# Side-chain changes in a nanobody designed against ClpS

## The starting design and its pose

The target was ClpS, the bacterial adapter protein of the ATP-dependent Clp protease, and the binder was a nanobody. No binding was measured, and every structure and effect described here is a prediction.

Target sequence: MPDLPDRADDAEVLSETASKLEKPKLYKVLLHNDDFTTMDFVVFILSHVFSRPEAESIAIMLQVHNEGVGVAGIYPYEIATMKADKATNLAKAREFPLLCTIEEE

Starting nanobody: QVQLQESGGGLVQAGGSLRLSCAASGSISSINIFGWYRQAPGKLRELVAAILRDGRTVYADSVKGRFTISRDNAKNTVYLQMNSLKAEDTAVYYCNAAVRETFFGPEYWGQGTQVTVSS

The two are predicted to dock like this:
């Protein structure tokens, strides 16, 4: 499966540009608890779609398990939508009902 | 149903060590994930460390290199070895167990054991 690269270098350039223009709104991608999606699949999604190190992926997965919801990442709207769609499509391919939602920060 | 009992807490001087244990009992077919959480007065409960059945571990940044989680599946027991203790490690430490592989499912908590680190 293709991973989207971490855009740290691009983010720094975009940050300088944004200071001269209207600042973009950021959105949280939220993962929601359910009875059927496996913990291992959630760790996989956090690592490969949201570019989290494995330890962070496990910690976020446990947060969702314990609290019902957790933040997979924070991005501009188009990137947040793309990542939520990718996570949803991977879940659907495995017949998991994983719910991904987007909420303004 | 699973019951969790922590032990090993106490008062220790900064730089010292403690080993926490948590024994699971009851209707135990398997424990998928053991976790240690802590809560200091006036603060939210935070993850300290977790260990999966396959041995993968996670640690809070504040404890990496100082704390080690391990499990003994034959005894249904998880341990937290805490070395180089600091005053900010003072908290009630709670054991947590997730039994199922699925995201949602019963989770179990112990009653907590106090760890106090004096300077």
């Amino acid at each position: 499966m293709p991973d989207l690269p971490d855009r740290a270098d691009d983010a720094e350039v975009l940050s300088e540009t944004a200071s001269k223009l209207e600042k973009p709104k950021l959105y949280k991608v939220l993962l929601h608890n359910d009875d059927f999606t496996t913990m291992d699949f959630v760790v996989f999604i956090l690592s490969h779609v949201f570019s989290r190190p494995e330890a962070e992926s496990i910690a976020i997965m446990l947060q969702v398990h314990n609290e019902g919801v957790g933040v997979a990442g924070i991005y501009p709207y188009e990137i947040a939508t793309m990542k939520a769609d990718k996570a949803t499509n991977l879940a659907k391919a495995r017949e998991f009902p994983l719910l991904c939602t987007i909420e303004e920060e | 149903q699973v019951q969790l009992q922590e032990s090993g807490g106490g008062l220790v001087q900064a730089g010292g060590s403690l080993r926490l244990s948590c024994a699971a009992s009851g209707s135990i077919s398997s424990i998928n994930i053991f976790g240690w959480y802590r809560q200091a007065p006036g603060k939210l409960r935070e993850l300290v460390a977790a260990i999966l059945r396959d041995g993968r571990t996670v640690y809070a940044d504040s404890v990496k290199g100082r704390f080690t989680i391990s499990r003994d599946n034959a005894k249904n027991t998880v341990y937290l070895q805490m070395n180089s203790l600091k005053a900010e490690d003072t908290a009630v430490y709670y054991c947590n167990a997730a039994v199922r592989e699925t995201f949602f499912g019963p989770e179990y908590w112990g009653q907590g054991t106090q760890v106090t680190v004096s300077s």

Residues are numbered sequentially along each chain, without an antibody numbering scheme. The binder's CDR3 lay along the target's Asn33–Thr38 loop and the neighboring helices, while CDR2 met the helix bearing target Glu54, Ala55 and Ile58. CDR1 and the framework added contacts around target Ala59, Leu62 and Asn66. Each mutant was made from, and compared with, the current lead, which was initially this design.

## The CDR loops and the site around target Val42

The model suggested that R56T/F103S left affinity for the target far lower than before. In CDR2, binder Arg56 had formed salt bridges with target Asp40 and Glu54. In CDR3, Phe103 had rested against target Asn33, Thr37, Val42, Met61, Val64 and Leu98. The mutant had no reliable pose, and the lost charge and lost hydrophobic bulk could both have contributed.

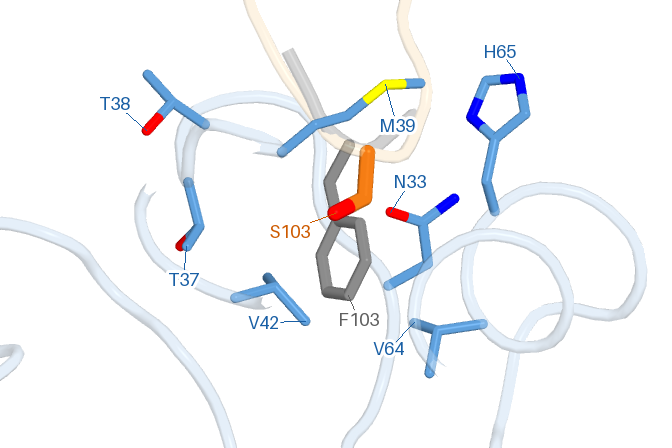
F103S near target Thr37, Val42 and Val64, with the old side chain gray, the new one orange and target residues blue. Throughout, dashed lines are the polar contacts of just the one model drawn; the discussion ignores those that don't recur across predictions.

With I33W in CDR1, engagement with the target was expected to be severely impaired. Binder Ile33 had lain against target Met39 and Leu62. The mutant could not be placed with confidence, perhaps because the indole was too large for that space.

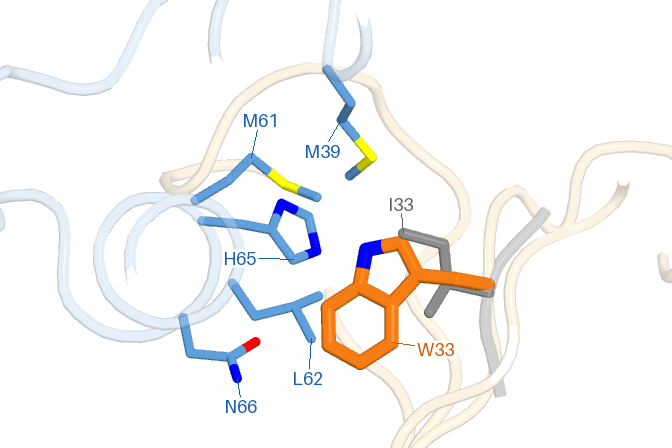
I33W laid onto the earlier pose, with target Met39 and Leu62.

For V58N/F103Y, predicted binding was much lower, again without a dependable pose. Binder Val58, in CDR2, had touched target Ala55 and Ile58. Both changes brought polar groups to largely nonpolar surroundings, although their effects could not be separated.

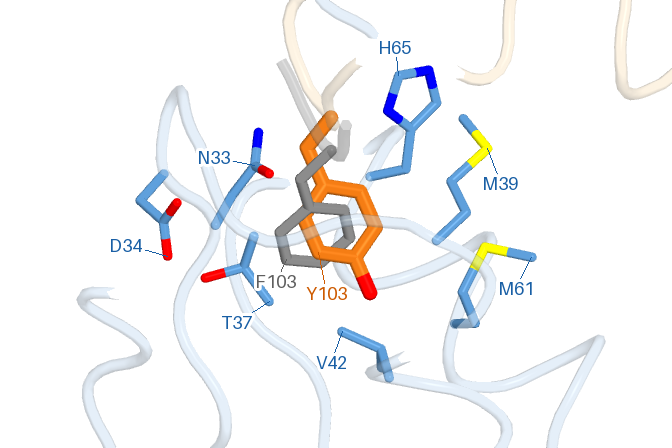
F103Y with target Asn33, Val42 and Met61.

R100Y/E101Q, in CDR3, weakened modelled binding. Binder Arg100 had only grazed target Met39, and Glu101 had bonded to that residue backbone to backbone, which glutamine could also do. These contacts did not explain the decline, and the mutant's pose was uncertain.

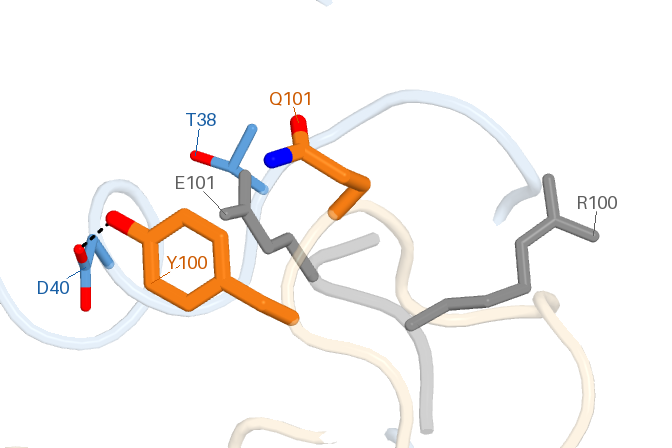
R100Y/E101Q with target Thr38 and Asp40.

T102D/F103Q made predicted binding far weaker and left no credible pose. Binder Thr102 had rested on target Asp35 and Phe36. Aspartate may have been repelled by this acidic loop, while glutamine would have suited the hydrophobic site at Phe103 poorly.

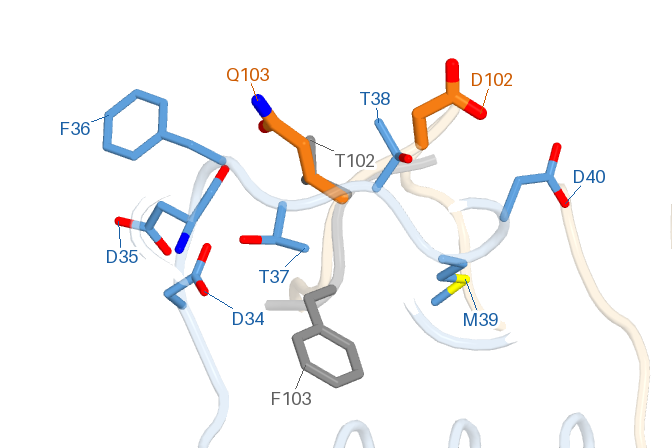
T102D/F103Q laid onto the earlier pose, with target Asp35, Phe36 and Thr37.

The model suggested that F103L left affinity far higher than before. Binder Leu103 no longer reached target Leu98, but kept the other side-chain contacts and the backbone hydrogen bonds to target Thr37 and His65. Elsewhere, binder Val58 lost target Ile58, and Thr102 lost target Phe36. A smaller, branched hydrophobe probably fitted this site more comfortably than a ring. This mutant became the current lead.

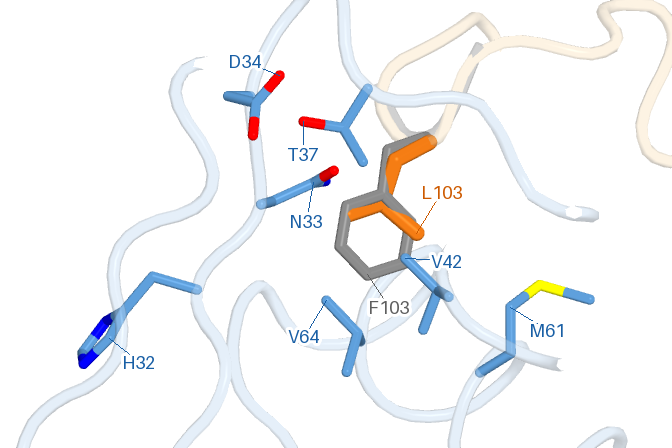
F103L with target Asn33, Val42, Met61 and Val64.

## CDR3 between target Asp34 and Asn66

With F104L/G105I, engagement was expected to be greatly impaired. Binder Phe104 had covered target Asn33, Asp34 and Asp35, whereas leucine lay only against Asp35, keeping the backbone bond to Asp34 but not to Asn33. Ile105 reached target Met39, where glycine had merely brushed His65. Binder Arg56 also lost its salt bridge to target Asp40, suggesting a wider disturbance.

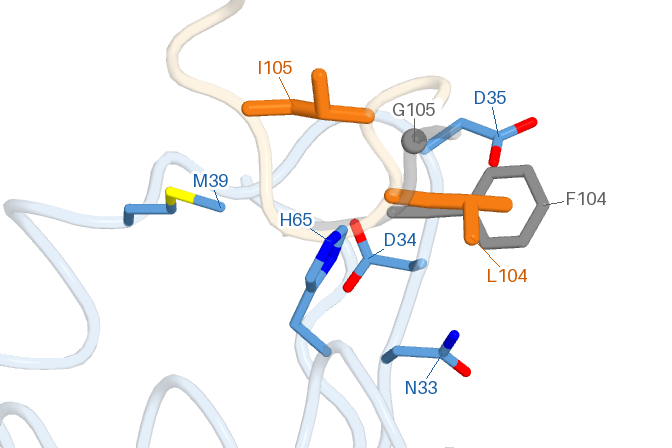
F104L/G105I with target Asn33, Asp35 and Met39.

For G105E/E107A, computed binding was much lower. Binder Glu105 scarcely touched target His65, and Ala107 gave up the glutamate's packing against target Asn66. Binder Ile33 and Leu103 also slipped away from target Met39 and Met61, respectively. The added side chain apparently offered nothing to offset these losses.

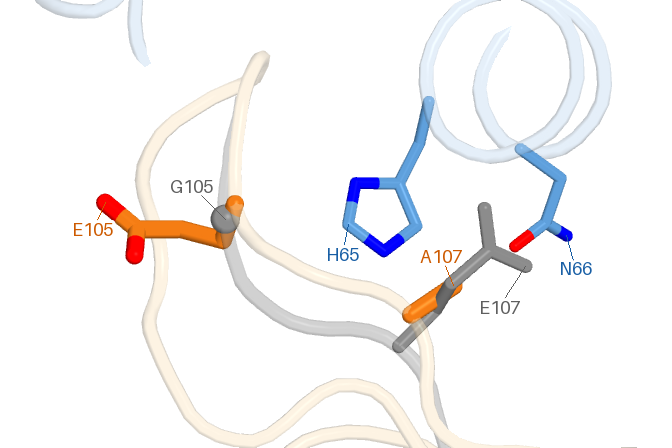
G105E/E107A with target His65 and Asn66.

F104M/G105T sharply weakened predicted binding. Binder Met104 retained the phenylalanine's contacts, and Thr105 settled against target His65, so the contacts did not account for the result. The loop may have needed the flat ring, the conformational freedom of glycine, or both.

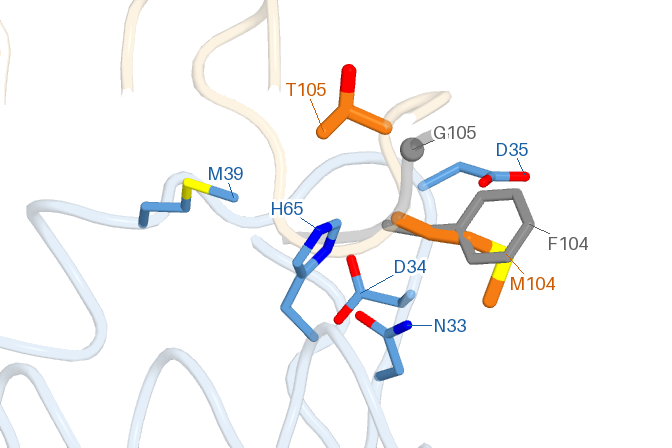
F104M/G105T with target Asn33, Asp34, Asp35 and His65.

V58I/L103F made modelled binding far weaker. Binder Ile58 extended the valine's contact with target Ala55 to target Ile58 and Ala59. Phe103 regained target Leu98, while binder Phe104 lost its hydrogen bond to target Asn33. The result agreed with the earlier preference for leucine at binder position 103, although V58I may have contributed.

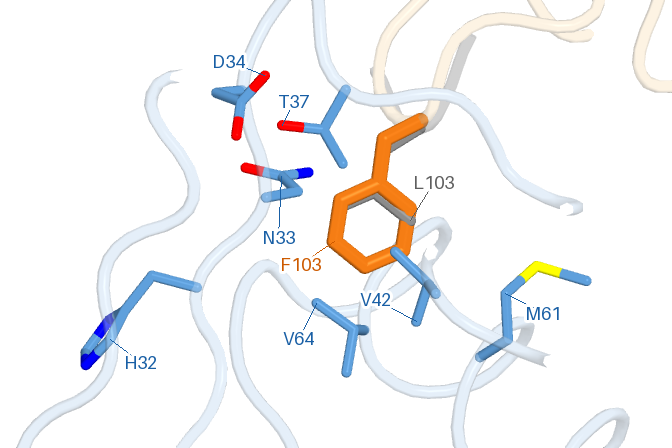
L103F with target Asn33, Val42, Met61 and Val64.

The model suggested that A98I, in CDR3, left affinity higher than before. Binder Ala98 had touched only target His65, whereas isoleucine also reached Met39, plausibly burying more nonpolar surface. Binder Thr102 gained contact with target Asp35 and Phe36, although Leu103 lost target Met61 and its bond to His65. The current lead now carried A98I/F103L.

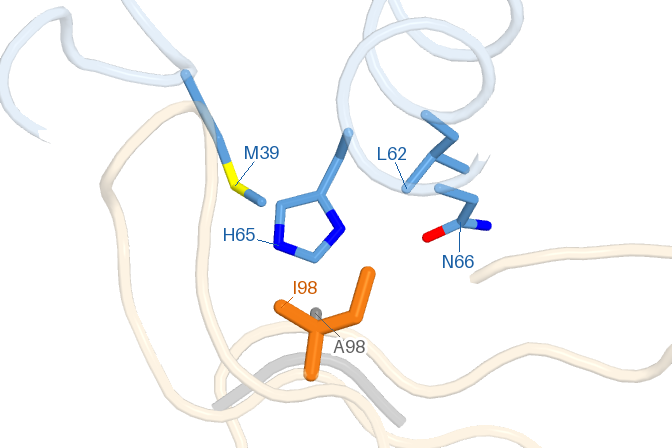
A98I with target Met39 and His65.

With G105L, engagement was expected to be severely impaired. In the current lead, the backbone of binder Gly105 hydrogen-bonded to target His65, and the mutant had no trustworthy pose. Together with the paired changes at this position, this suggested that the loop tolerated a side chain here poorly.

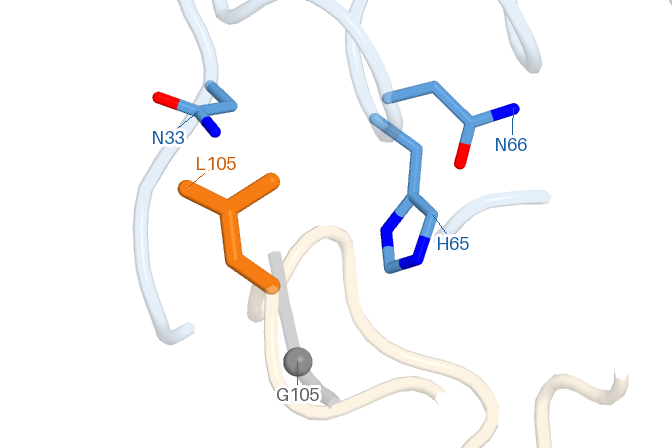
G105L with target Asn33, His65 and Asn66.

For R100P/T102F, predicted binding was much lower. Binder Pro100, like arginine, hardly met the target, while Phe102 added target Thr38 to the threonine's contacts. However, binder Gly105 lost its bond to target His65, and Glu107 left target Asn66. Either the rigid proline or the bulky ring could have displaced CDR3.

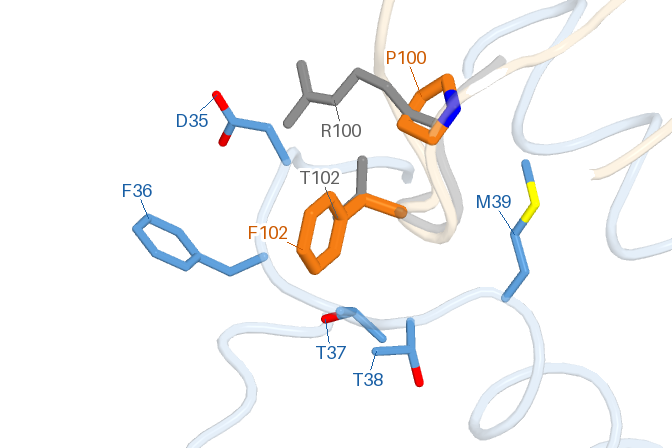
R100P/T102F with target Asp35, Phe36 and Thr38.

## Acidic patches and the flanks of the interface

R56T, on its own, weakened computed binding. Binder Arg56 had paired with target Asp40 and Glu54 and leaned on target Ile58. The short, neutral threonine only grazed Glu54 and Ile58, so the lost salt bridges were the likely cause.

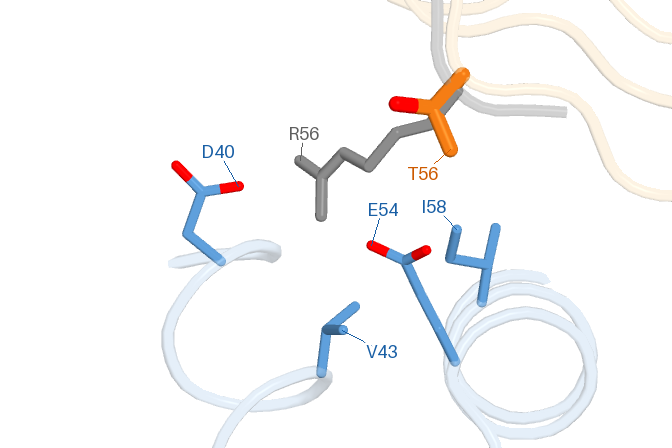
R56T with target Asp40, Glu54 and Ile58.

R56G made predicted binding weaker. Glycine likewise gave up the salt bridges and scarcely met target Glu54 and Ile58. Binder Leu103 recovered target Met61 and its bond to His65, which apparently did not compensate.

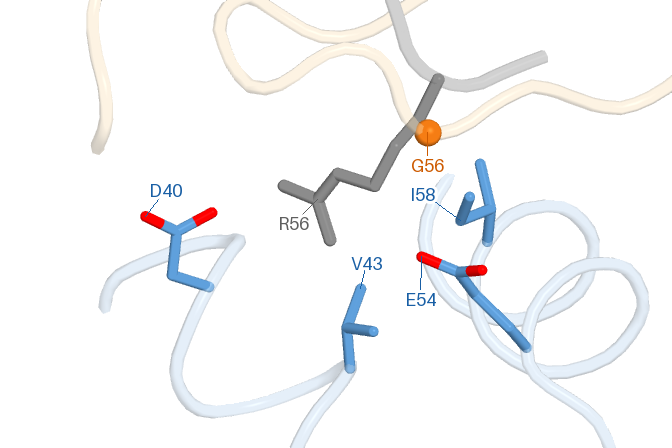
R56G with target Asp40, Glu54 and Ile58.

The model suggested that T102G left affinity far lower than before. Glycine abandoned the threonine's contacts with target Asp35 and Phe36, and binder Gly105 lost its bond to target His65. Threonine probably both covered the target loop and steadied CDR3.

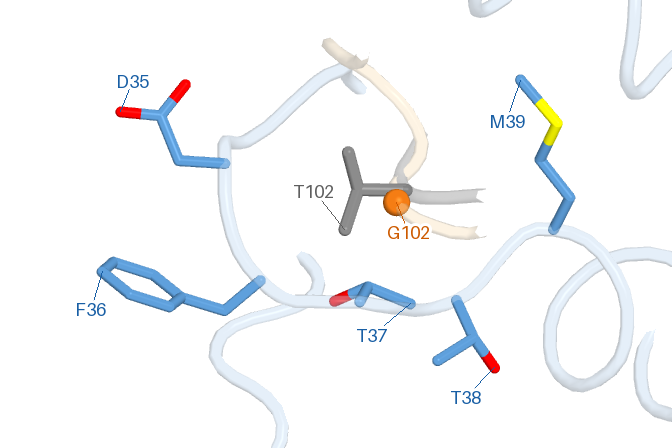
T102G with target Asp35, Phe36 and Thr38.

With R56L, engagement was expected to be greatly impaired. Binder Leu56 lay against target Glu54 and Ile58 but could form no salt bridge, and binder Thr102 lost its hold on the target loop. Covering a carboxylate with a nonpolar group may explain why leucine fared worse than threonine or glycine.

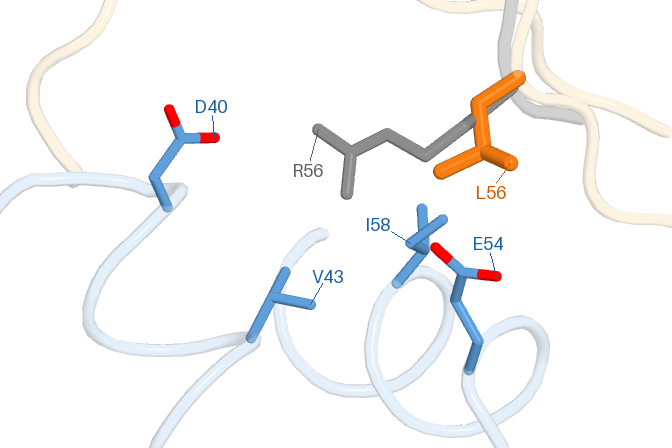
R56L with target Asp40, Glu54 and Ile58.

For I98P, modelled binding was much lower. Binder Pro98 still touched target Met39 and His65, but Arg56 lost its salt bridge to target Asp40, and binder Glu101 came close to that like-charged residue. Proline may have distorted the base of CDR3 and shifted the pose.

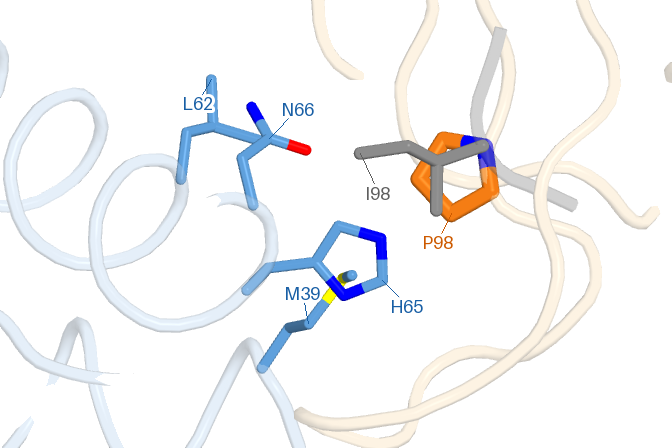
I98P with target Met39 and His65.

V58T/E107D strengthened predicted binding. Binder Thr58 kept the valine's contact with target Ala55, hydrogen-bonded to its backbone, and reached target Ile58 and Ala59. Asp107 exchanged the glutamate's contact with target Asn66 for packing and a hydrogen bond with His65. Binder Ile33 lost its contacts and Arg56 its salt bridge to target Glu54. The new hydrogen bonds may have outweighed these losses, but neither change was tested alone. Both entered the current lead.

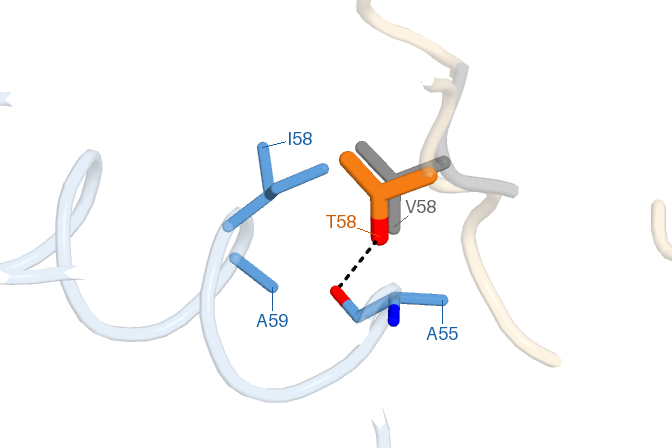
V58T with target Ala55, Ile58 and Ala59.

## The resulting complex

The best design carried V58T/A98I/F103L/E107D. It had a confidently modelled interface and was predicted to bind far better than the starting design.

Final nanobody: QVQLQESGGGLVQAGGSLRLSCAASGSISSINIFGWYRQAPGKLRELVAAILRDGRTTYADSVKGRFTISRDNAKNTVYLQMNSLKAEDTAVYYCNAIVRETLFGPDYWGQGTQVTVSS

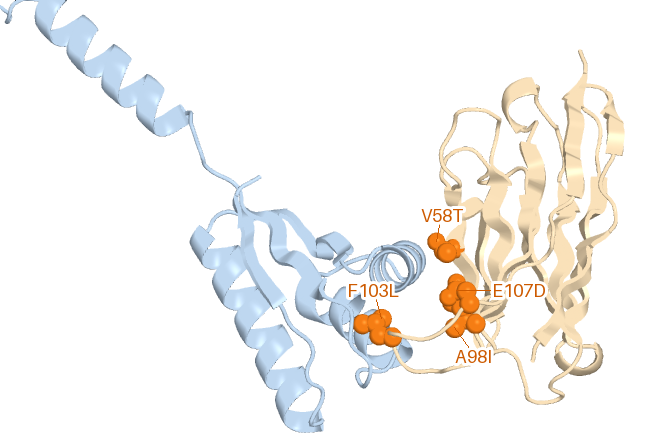
The final complex, with the target pale blue, the binder pale orange and side chains differing from the start as orange spheres.

## What the predictions favored against ClpS

The predictions favored leucine at binder position 103, among target Asn33, Val42, Met61 and Val64, with CDR3 backbone bonds to target Asp34, Thr37 and Met39. Around it they favored isoleucine at 98 against target Met39 and His65, threonine at 102 on target Asp35 and Phe36, and glycine at 105. Phe104 covered the target loop, although it was never changed alone.

At the flanks, they favored arginine at binder position 56, facing target Asp40 and Glu54. Threonine at 58 and aspartate at 107 were favored as a pair, hydrogen-bonding to target Ala55 and His65.

The predictions argued against tryptophan at binder position 33, proline at 98, glycine at 102, a side chain at 105, and neutral replacements at 56, especially leucine. Polar residues at 103 also fared poorly, though only alongside other changes. Extra contact from a larger side chain did not reliably improve predicted binding.